# Editing a nanobody against an ESAT-6-like protein

The target, an ESAT-6-like protein from Solirubrobacterales: MAHIKVTPEILGNGSTFFRNAAQFVDEAKQDAVRAVGNLDGMWDGTASDGFKSRFNQHVKEVEEARQFFEQISVDLKQAQQRYASAESTVRSIVSS

The starting nanobody, numbered sequentially along its chain: DVQLVESGGGLVQAGGSLRLSCAASGFTFSKYEMYWGRQAPGKGREWVSGISGSGDFTAYASSVKGRFTISRDNAKNTLYLQMNNLKPEDTALYYCVKDADEDYYGPRGSSKYDYWGQGTQVTVSS

Here is the predicted structure of the unmutated complex.
């Protein structure tokens, strides 16, 4: 039997997966920020201005990826809720 | 003991392909989300791709989406990364990561990279 059948359970599992992926991306981002912060005295030097700008842009791009995965998680959760509501409505019609 | 052993790296020209493998042991492989990460000098650690325990769900960093494919073979306890159309900026040490046990999940600090391998070097020349 093909596994491509869409169910509320599969949609919920997907929502959890993308939430976990977003958390992992966030942890990687925080590690990078922490590592750069450990260079505190050198980070504030004039030679670091270009690097600081590039690093901050990179952090912004990673944060956008985290938000994208979080949005996918939310969308799958909403789809799960819509499928569950549709199933309940059909069940009510059949039993009436 | 959890062990993750990466292989399949090497030197490849831009536009080329490589397939990385990660042999896993010491845990019930199919129960855990698995990830690929990479680390290049000066860029810090980067999340590359993830796959659910069943393999039903995958996710990719935007920099590799459309070029890389994560997969797993739960019968062989092996995680894969097919890398196509490689670019010099893909040069890095690639390592696989086991998702943390629920005891380590969340704000408990170092658990996010609870178990990771030694890595396999990928070098892309122009």
């Amino acid at each position: 039997m093909a596994h491509i059948k869409v169910t509320p359970e599969i949609l919920g599992n997907g929502s959890t997966f993308f939430r976990n992926a977003a958390q992992f991306v966030d942890e990687a981002k925080q590690d990078a920020v922490r590592a750069v912060g450990n260079l505190d005295g050198m980070w504030d030097g004039t030679a670091s201005d270009g690097f600081k700008s590039r690093f901050n842009q990179h952090v912004k791009e990673v944060e956008e990826a985290r938000q994208f995965f979080e949005q996918i998680s939310v969308d799958l959760k909403q789809a799960q809720q819509r499928y569950a509501s549709a199933e309940s409505t059909v069940r009510s019609i059949v039993s009436s | 003991d959890v062990q993750l052993v990466e292989s399949g790296g090497g030197l490849v020209q831009a536009g080329g392909s490589l397939r990385l493998s990660c042999a896993a042991s010491g845990f019930t492989f199919s129960k855990y989300e698995m990830y690929w990460g990479r680390q290049a000098p000066g860029k810090g650690r980067e999340w590359v791709s993830g796959i659910s325990g069943s393999g039903d769900f995958t996710a990719y960093a935007s920099s590799v989406k459309g070029r890389f494919t994560i997969s797993r073979d739960n019968a062989k306890n092996t995680l894969y990364l097919q890398m196509n159309n490689l670019k010099p900026e893909d040069t890095a040490l690639y390592y696989c990561v086991k998702d943390a046990d629920e005891d380590y999940y969340g704000p408990r600090g170092s658990s996010k990279y609870d178990y990771w391998g030694q890595g396999t070097q990928v070098t892309v020349s122009s």

Every structure and outcome here is a computed prediction, not a laboratory measurement.

## CDR loops against the target's helices

Round one edits the starting design, our first template: Y to H at position 35 (CDR1), D to L at position 99 and E to D at position 102 (both CDR3). Of these, only Y35 steadily touches the target, at F24. Would you keep this variant?

Keep it as the template; predicted binding improves. H35 meets target F17 and F24, and L99 meets target N20 and F24, while D102 stays free. Leucine plausibly suits the aromatic surface better than charged aspartate, though no edit is isolated.

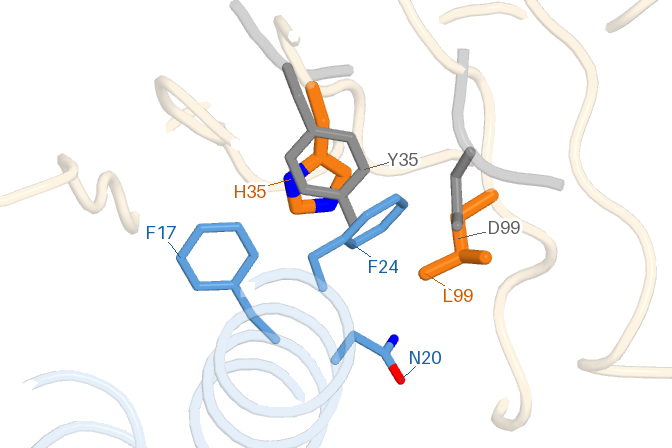
Y to H at position 35 and D to L at position 99 beside target F17, N20 and F24, with old side chains gray, new ones orange and target residues blue. Each close-up shows one of several predicted models, with close polar atoms joined by dashes; the text counts only contacts that most of the models share.

Next come E to D at position 33 (CDR1) and, in CDR2, I to Y at position 51 and F to R at position 57. E33 touches target F17 and hydrogen-bonds to N20, I51 grazes F17, and F57 covers target I10, G14, F17 and F18. Is the variant predicted to bind better?

No, far worse, and the template stays. No reliable binding arrangement emerges. Arginine may put charge on a greasy patch, and shorter aspartate may miss target N20.

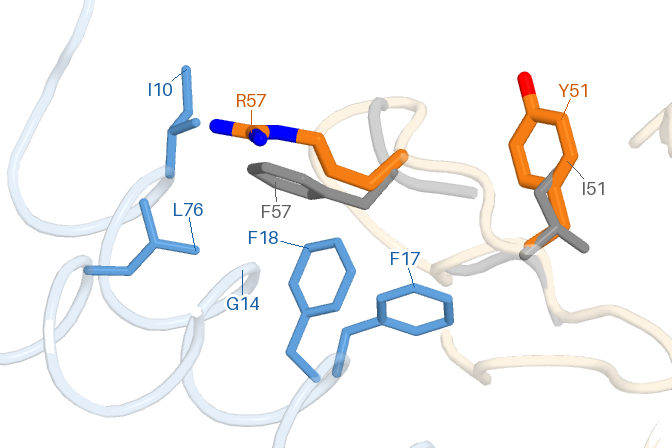
The edits at positions 51 and 57, overlaid on the earlier pose, near target I10, G14, F17 and F18.

Take L to N at position 99, which touches target N20 and F24, and D to W at position 102, which has no steady partner. Is predicted affinity intact?

No, it drops sharply, so the template stands. Placement becomes uncertain, perhaps because polar asparagine covers target F24 poorly or tryptophan crowds the loop.

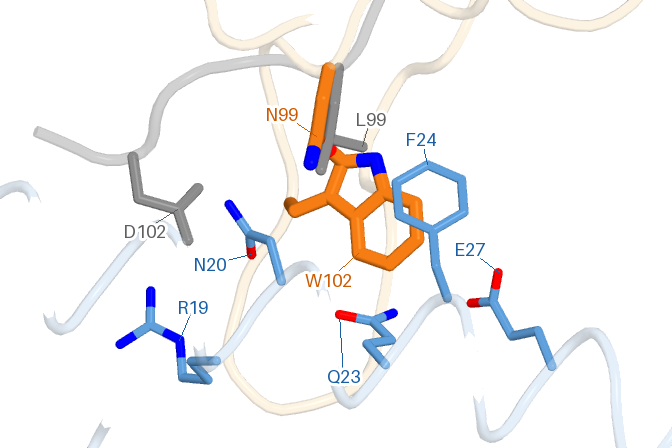
The edits at positions 99 and 102, overlaid on the earlier pose, near target N20, Q23 and F24.

Imagine G to P at position 53 (CDR2) and G to A at position 109 (CDR3), where neither glycine steadily touches the target. How would predicted affinity compare?

It is higher, and this becomes the template. The binder shifts and P53 meets target N13, while A109 remains free. Replacing flexible glycines may steady the loops.

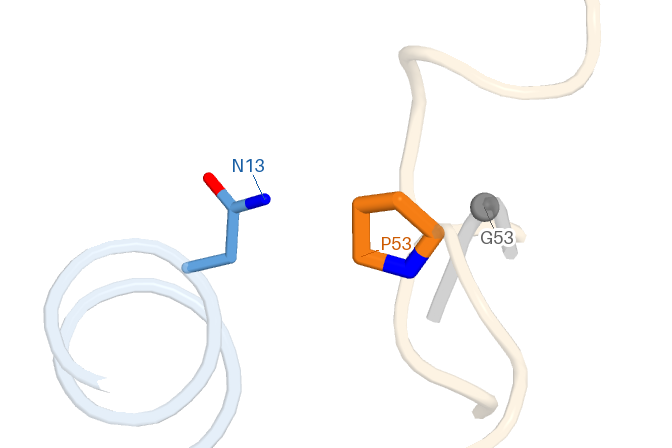
G to P at position 53 beside target N13.

## Around target F17 and F24

This round makes E to N at position 33, S to F at position 52 and T to M at position 58. E33 bonds to target N20, E33 and S52 touch target F17, and T58 brushes F17 and F18. Keep or drop?

Drop it; predicted binding suffers badly, with no dependable fit. Phenylalanine may be too large for serine's space, or asparagine too short to replace glutamate.

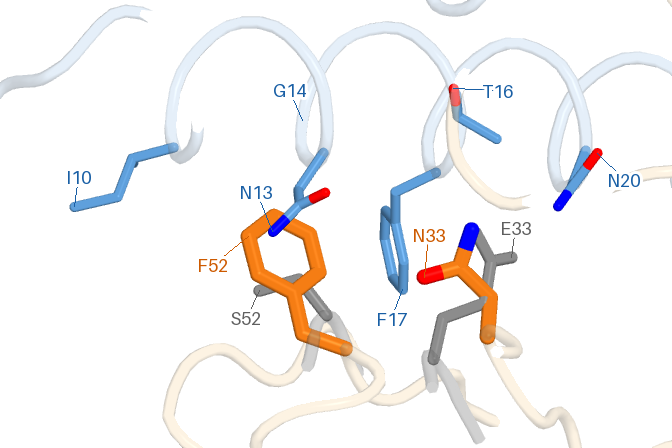
The edits at positions 33 and 52 near target N13, F17 and N20.

Do H to Y at position 35, which touches target F17 and F24, and P to I at position 107, a CDR3 residue without steady contact, improve predicted binding?

No, it is much weaker, and both are discarded. Y35 adds a hydrogen bond to target A21's backbone, but binder W47 loses A21 and P53 loses target N13. Tyrosine's bulk may displace neighbors, or the loop may need proline.

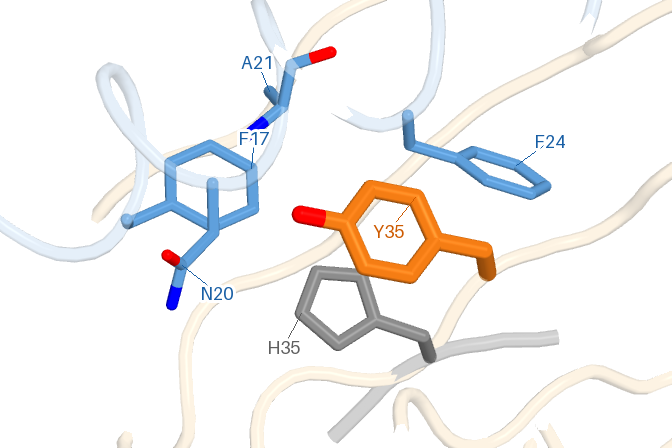
H to Y at position 35 among target F17, N20, A21 and F24.

Consider D to E at position 102 and G to P at position 106, both without steady target contacts. Does predicted affinity survive?

Yes, it is about the same, and the template is retained. Neither new residue engages the target, which probably explains the tolerance.

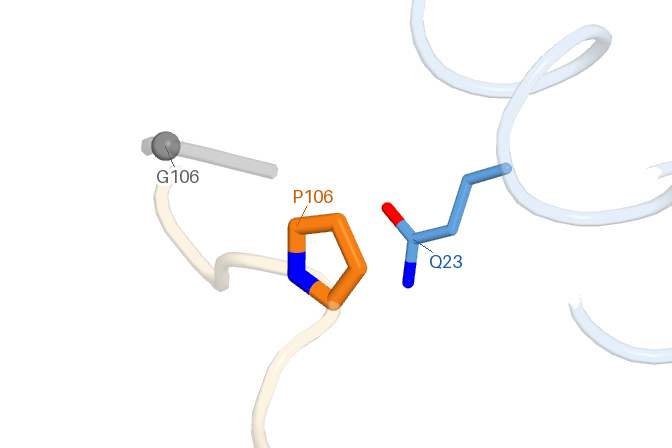
G to P at position 106 near target Q23, with the old binder overlaid on the new pose.

Picture G to A at position 50, Y to W at position 105 and G to N at position 106. CDR2's G50 skims target F17; the others lack steady contacts. Where would predicted affinity land?

Far lower, leaving the template unchanged. The binder finds no convincing placement. Position 50 may lack room for a side chain, though the CDR3 edits could be responsible.

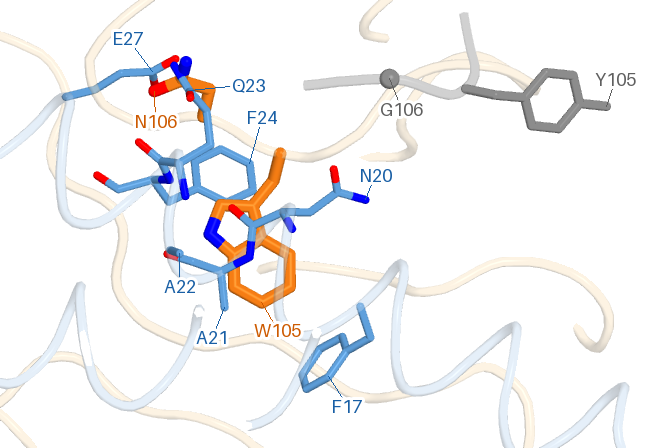
The edits at positions 105 and 106, overlaid on the earlier pose, near target N20, Q23 and F24.

## CDR2 and its partners

Now try I to M at position 51, which grazes target F17, and D to L at position 56, which grazes target I4 and I10. Would you keep them?

Keep them in the template; predicted binding improves. M51 and L56 only brush target F17 and I10, respectively. Farther away, binder R108 gains target E27 and a salt bridge to D31, and binder A109 reaches target Q23. Removing charge beside isoleucine may help, but local contacts explain little.

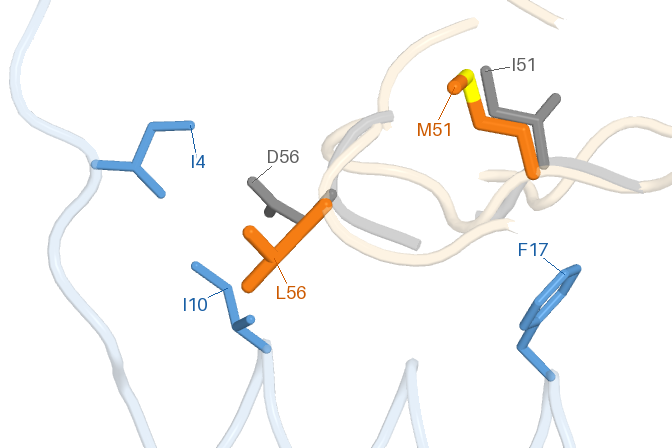
The edits at positions 51 and 56 near target I4, I10 and F17.

Binder F57 now covers target G14, F17, F18 and L76, and S110 in CDR3 hydrogen-bonds to target E27. Do F to N at position 57 and S to L at position 110 raise predicted binding?

No, it falls steeply, and the template stays. The complex cannot be modelled with confidence. Asparagine likely gives up hydrophobic coverage, and leucine lacks serine's hydroxyl.

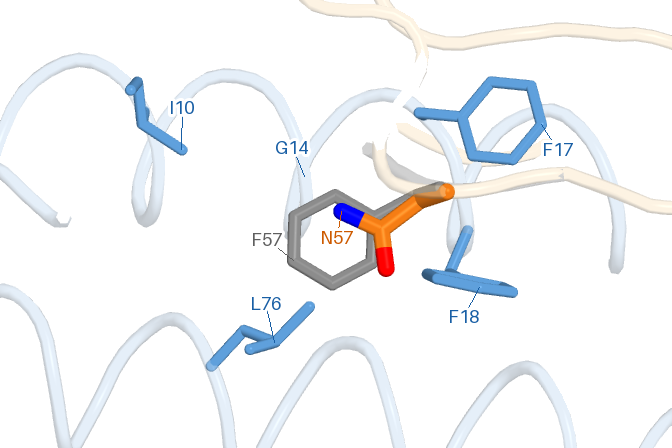
F to N at position 57, overlaid on the earlier pose, near target G14, F17, F18 and L76.

Pair E to T at position 33, the partner of target F17 and N20, with G to M at position 50, which skims F17. Does predicted affinity hold?

No, it plunges, so neither is kept. The fit is unresolved. Threonine may fall short of target N20, and methionine may crowd F17.

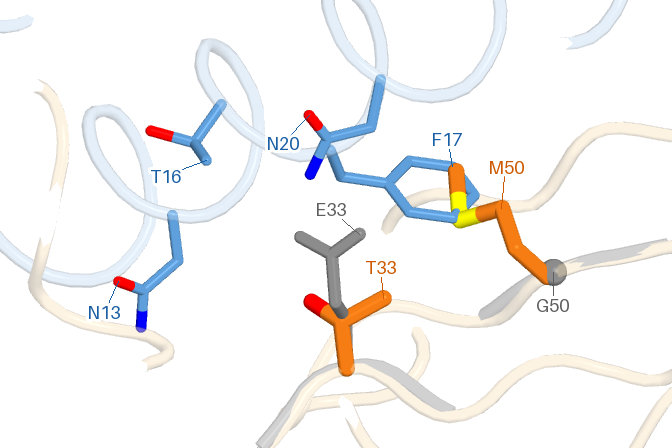
The edits at positions 33 and 50, overlaid on the earlier pose, near target F17 and N20.

## Target N20 and the interface edges

Suppose we make E to H at position 33, P to S at position 53 and Y to G at position 113 (CDR3). The old residues touch target F17 and N20, N13, and F24, respectively. How does predicted affinity compare?

It is lower, and the template stands. The binder shifts: H33 hydrogen-bonds to target T16 and F17's backbone, S53 bonds to target N13, and G113 loses F24. The new bonds apparently cannot offset the altered fit.

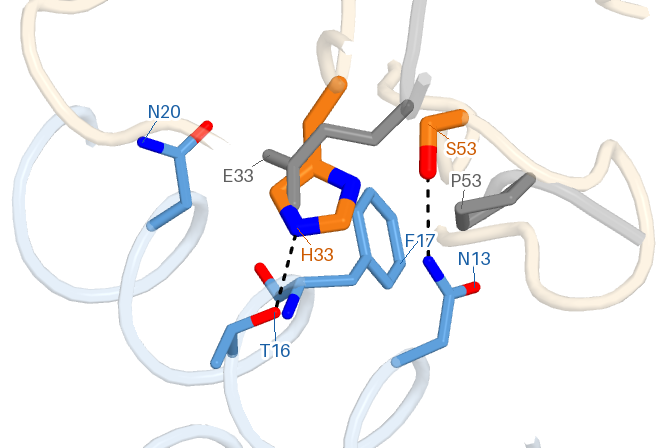
The edits at positions 33 and 53 near target N13, T16, F17 and N20.

Binder E33 and CDR3's K112 both hydrogen-bond to target N20. Would you keep E to S at position 33 with K to E at position 112?

Drop them; predicted binding is far poorer, with no trustworthy arrangement. Both bonds are at risk, and the new glutamate may repel target E27.

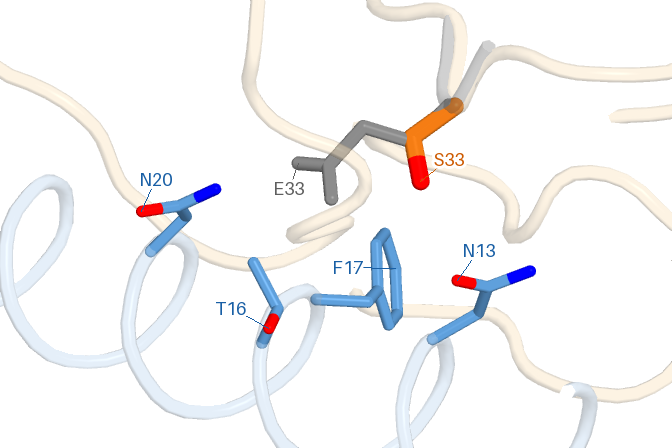
E to S at position 33, overlaid on the earlier pose, near target F17 and N20.

Do T to I at position 58, which brushes target F17 and F18, and Y to L at position 104, which has no steady partner, strengthen predicted binding?

No, it weakens, and the template remains. Their own contacts are unchanged, but binder R108 loses target E27 and D31, and A109 loses Q23. The effect seems indirect.

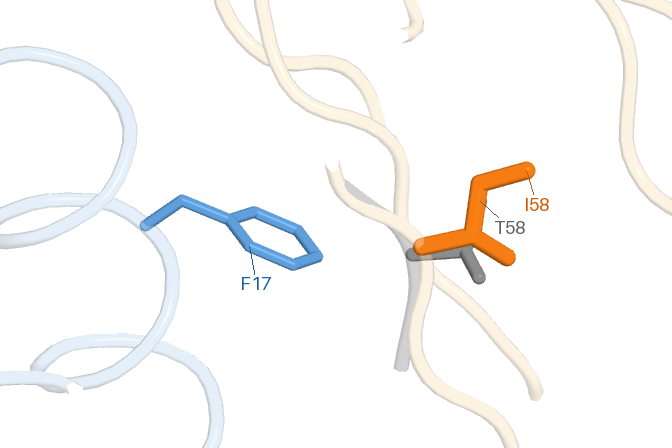
T to I at position 58 near target F17.

Combine S to E at position 54, D to R at position 103 and Y to V at position 113. S54 grazes target I10, D103 salt-bridges to target R19, and Y113 touches target F24. Is predicted affinity preserved?

Yes, roughly, so the template stays. E54 touches target I10 and hydrogen-bonds to N13, while R103 and V113 lose contact and binder R108 loses its salt bridges. Gains and losses may cancel.

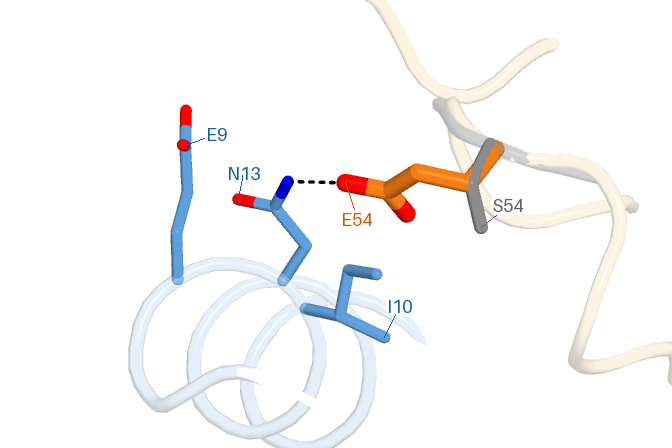
S to E at position 54 near target E9, I10 and N13.

Imagine F to W at position 57, which covers target G14, F17, F18 and L76, with S to T at position 110, which bonds to target E27. What happens to predicted affinity?

It is much lower, and both are rejected. W57 keeps those partners and bonds to target I10's backbone, but the binder shifts, T110 only grazes E27, and L99 loses target F24. Either larger side chain may disturb a snug fit.

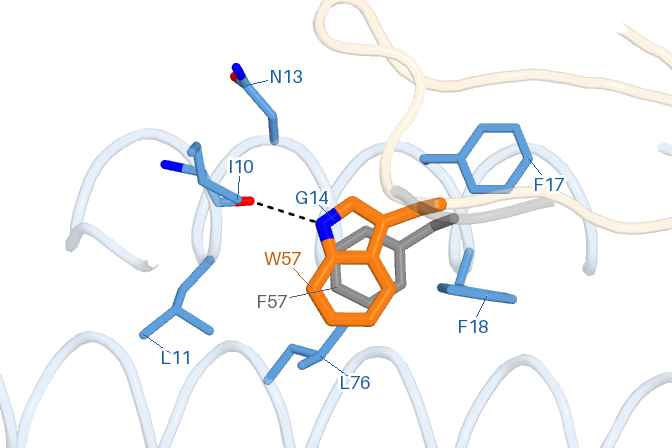
F to W at position 57 among target I10, G14, F17, F18 and L76.

## What the target favors

The best design comes from round nine and carries the edits of rounds one, four and nine. It is predicted to bind far better than the start, with moderate confidence in its interface: DVQLVESGGGLVQAGGSLRLSCAASGFTFSKYEMHWGRQAPGKGREWVSGMSPSGLFTAYASSVKGRFTISRDNAKNTLYLQMNNLKPEDTALYYCVKLADDDYYGPRASSKYDYWGQGTQVTVSS

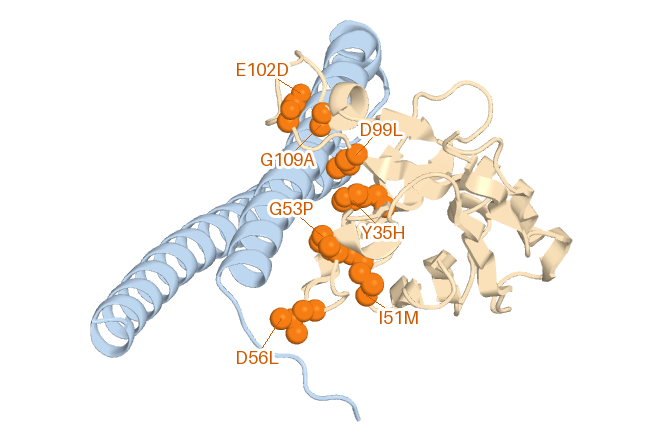
The final complex, target pale blue and binder pale orange, with side chains that differ from the start as orange spheres.

The predictions favor covering target F17 and F24 with fitted, largely nonpolar side chains: binder H35, framework W47, F57, A59 and L99. They also favor polar partners for target N20 (binder E33 and K112) and E27 (binder S110), with proline at binder position 53 and leucine at 56. The salt bridges from binder D103 and R108 appear exchangeable for other contacts.

Edits always came in groups, so individual preferences remain inferences. Still, every variant replacing binder E33, G50, F57 or S110 fared worse. The predictions argue against shortening position 33, enlarging 50 or 110, making 57 polar or bulkier, and assuming that an extra hydrogen bond makes up for a disturbed fit.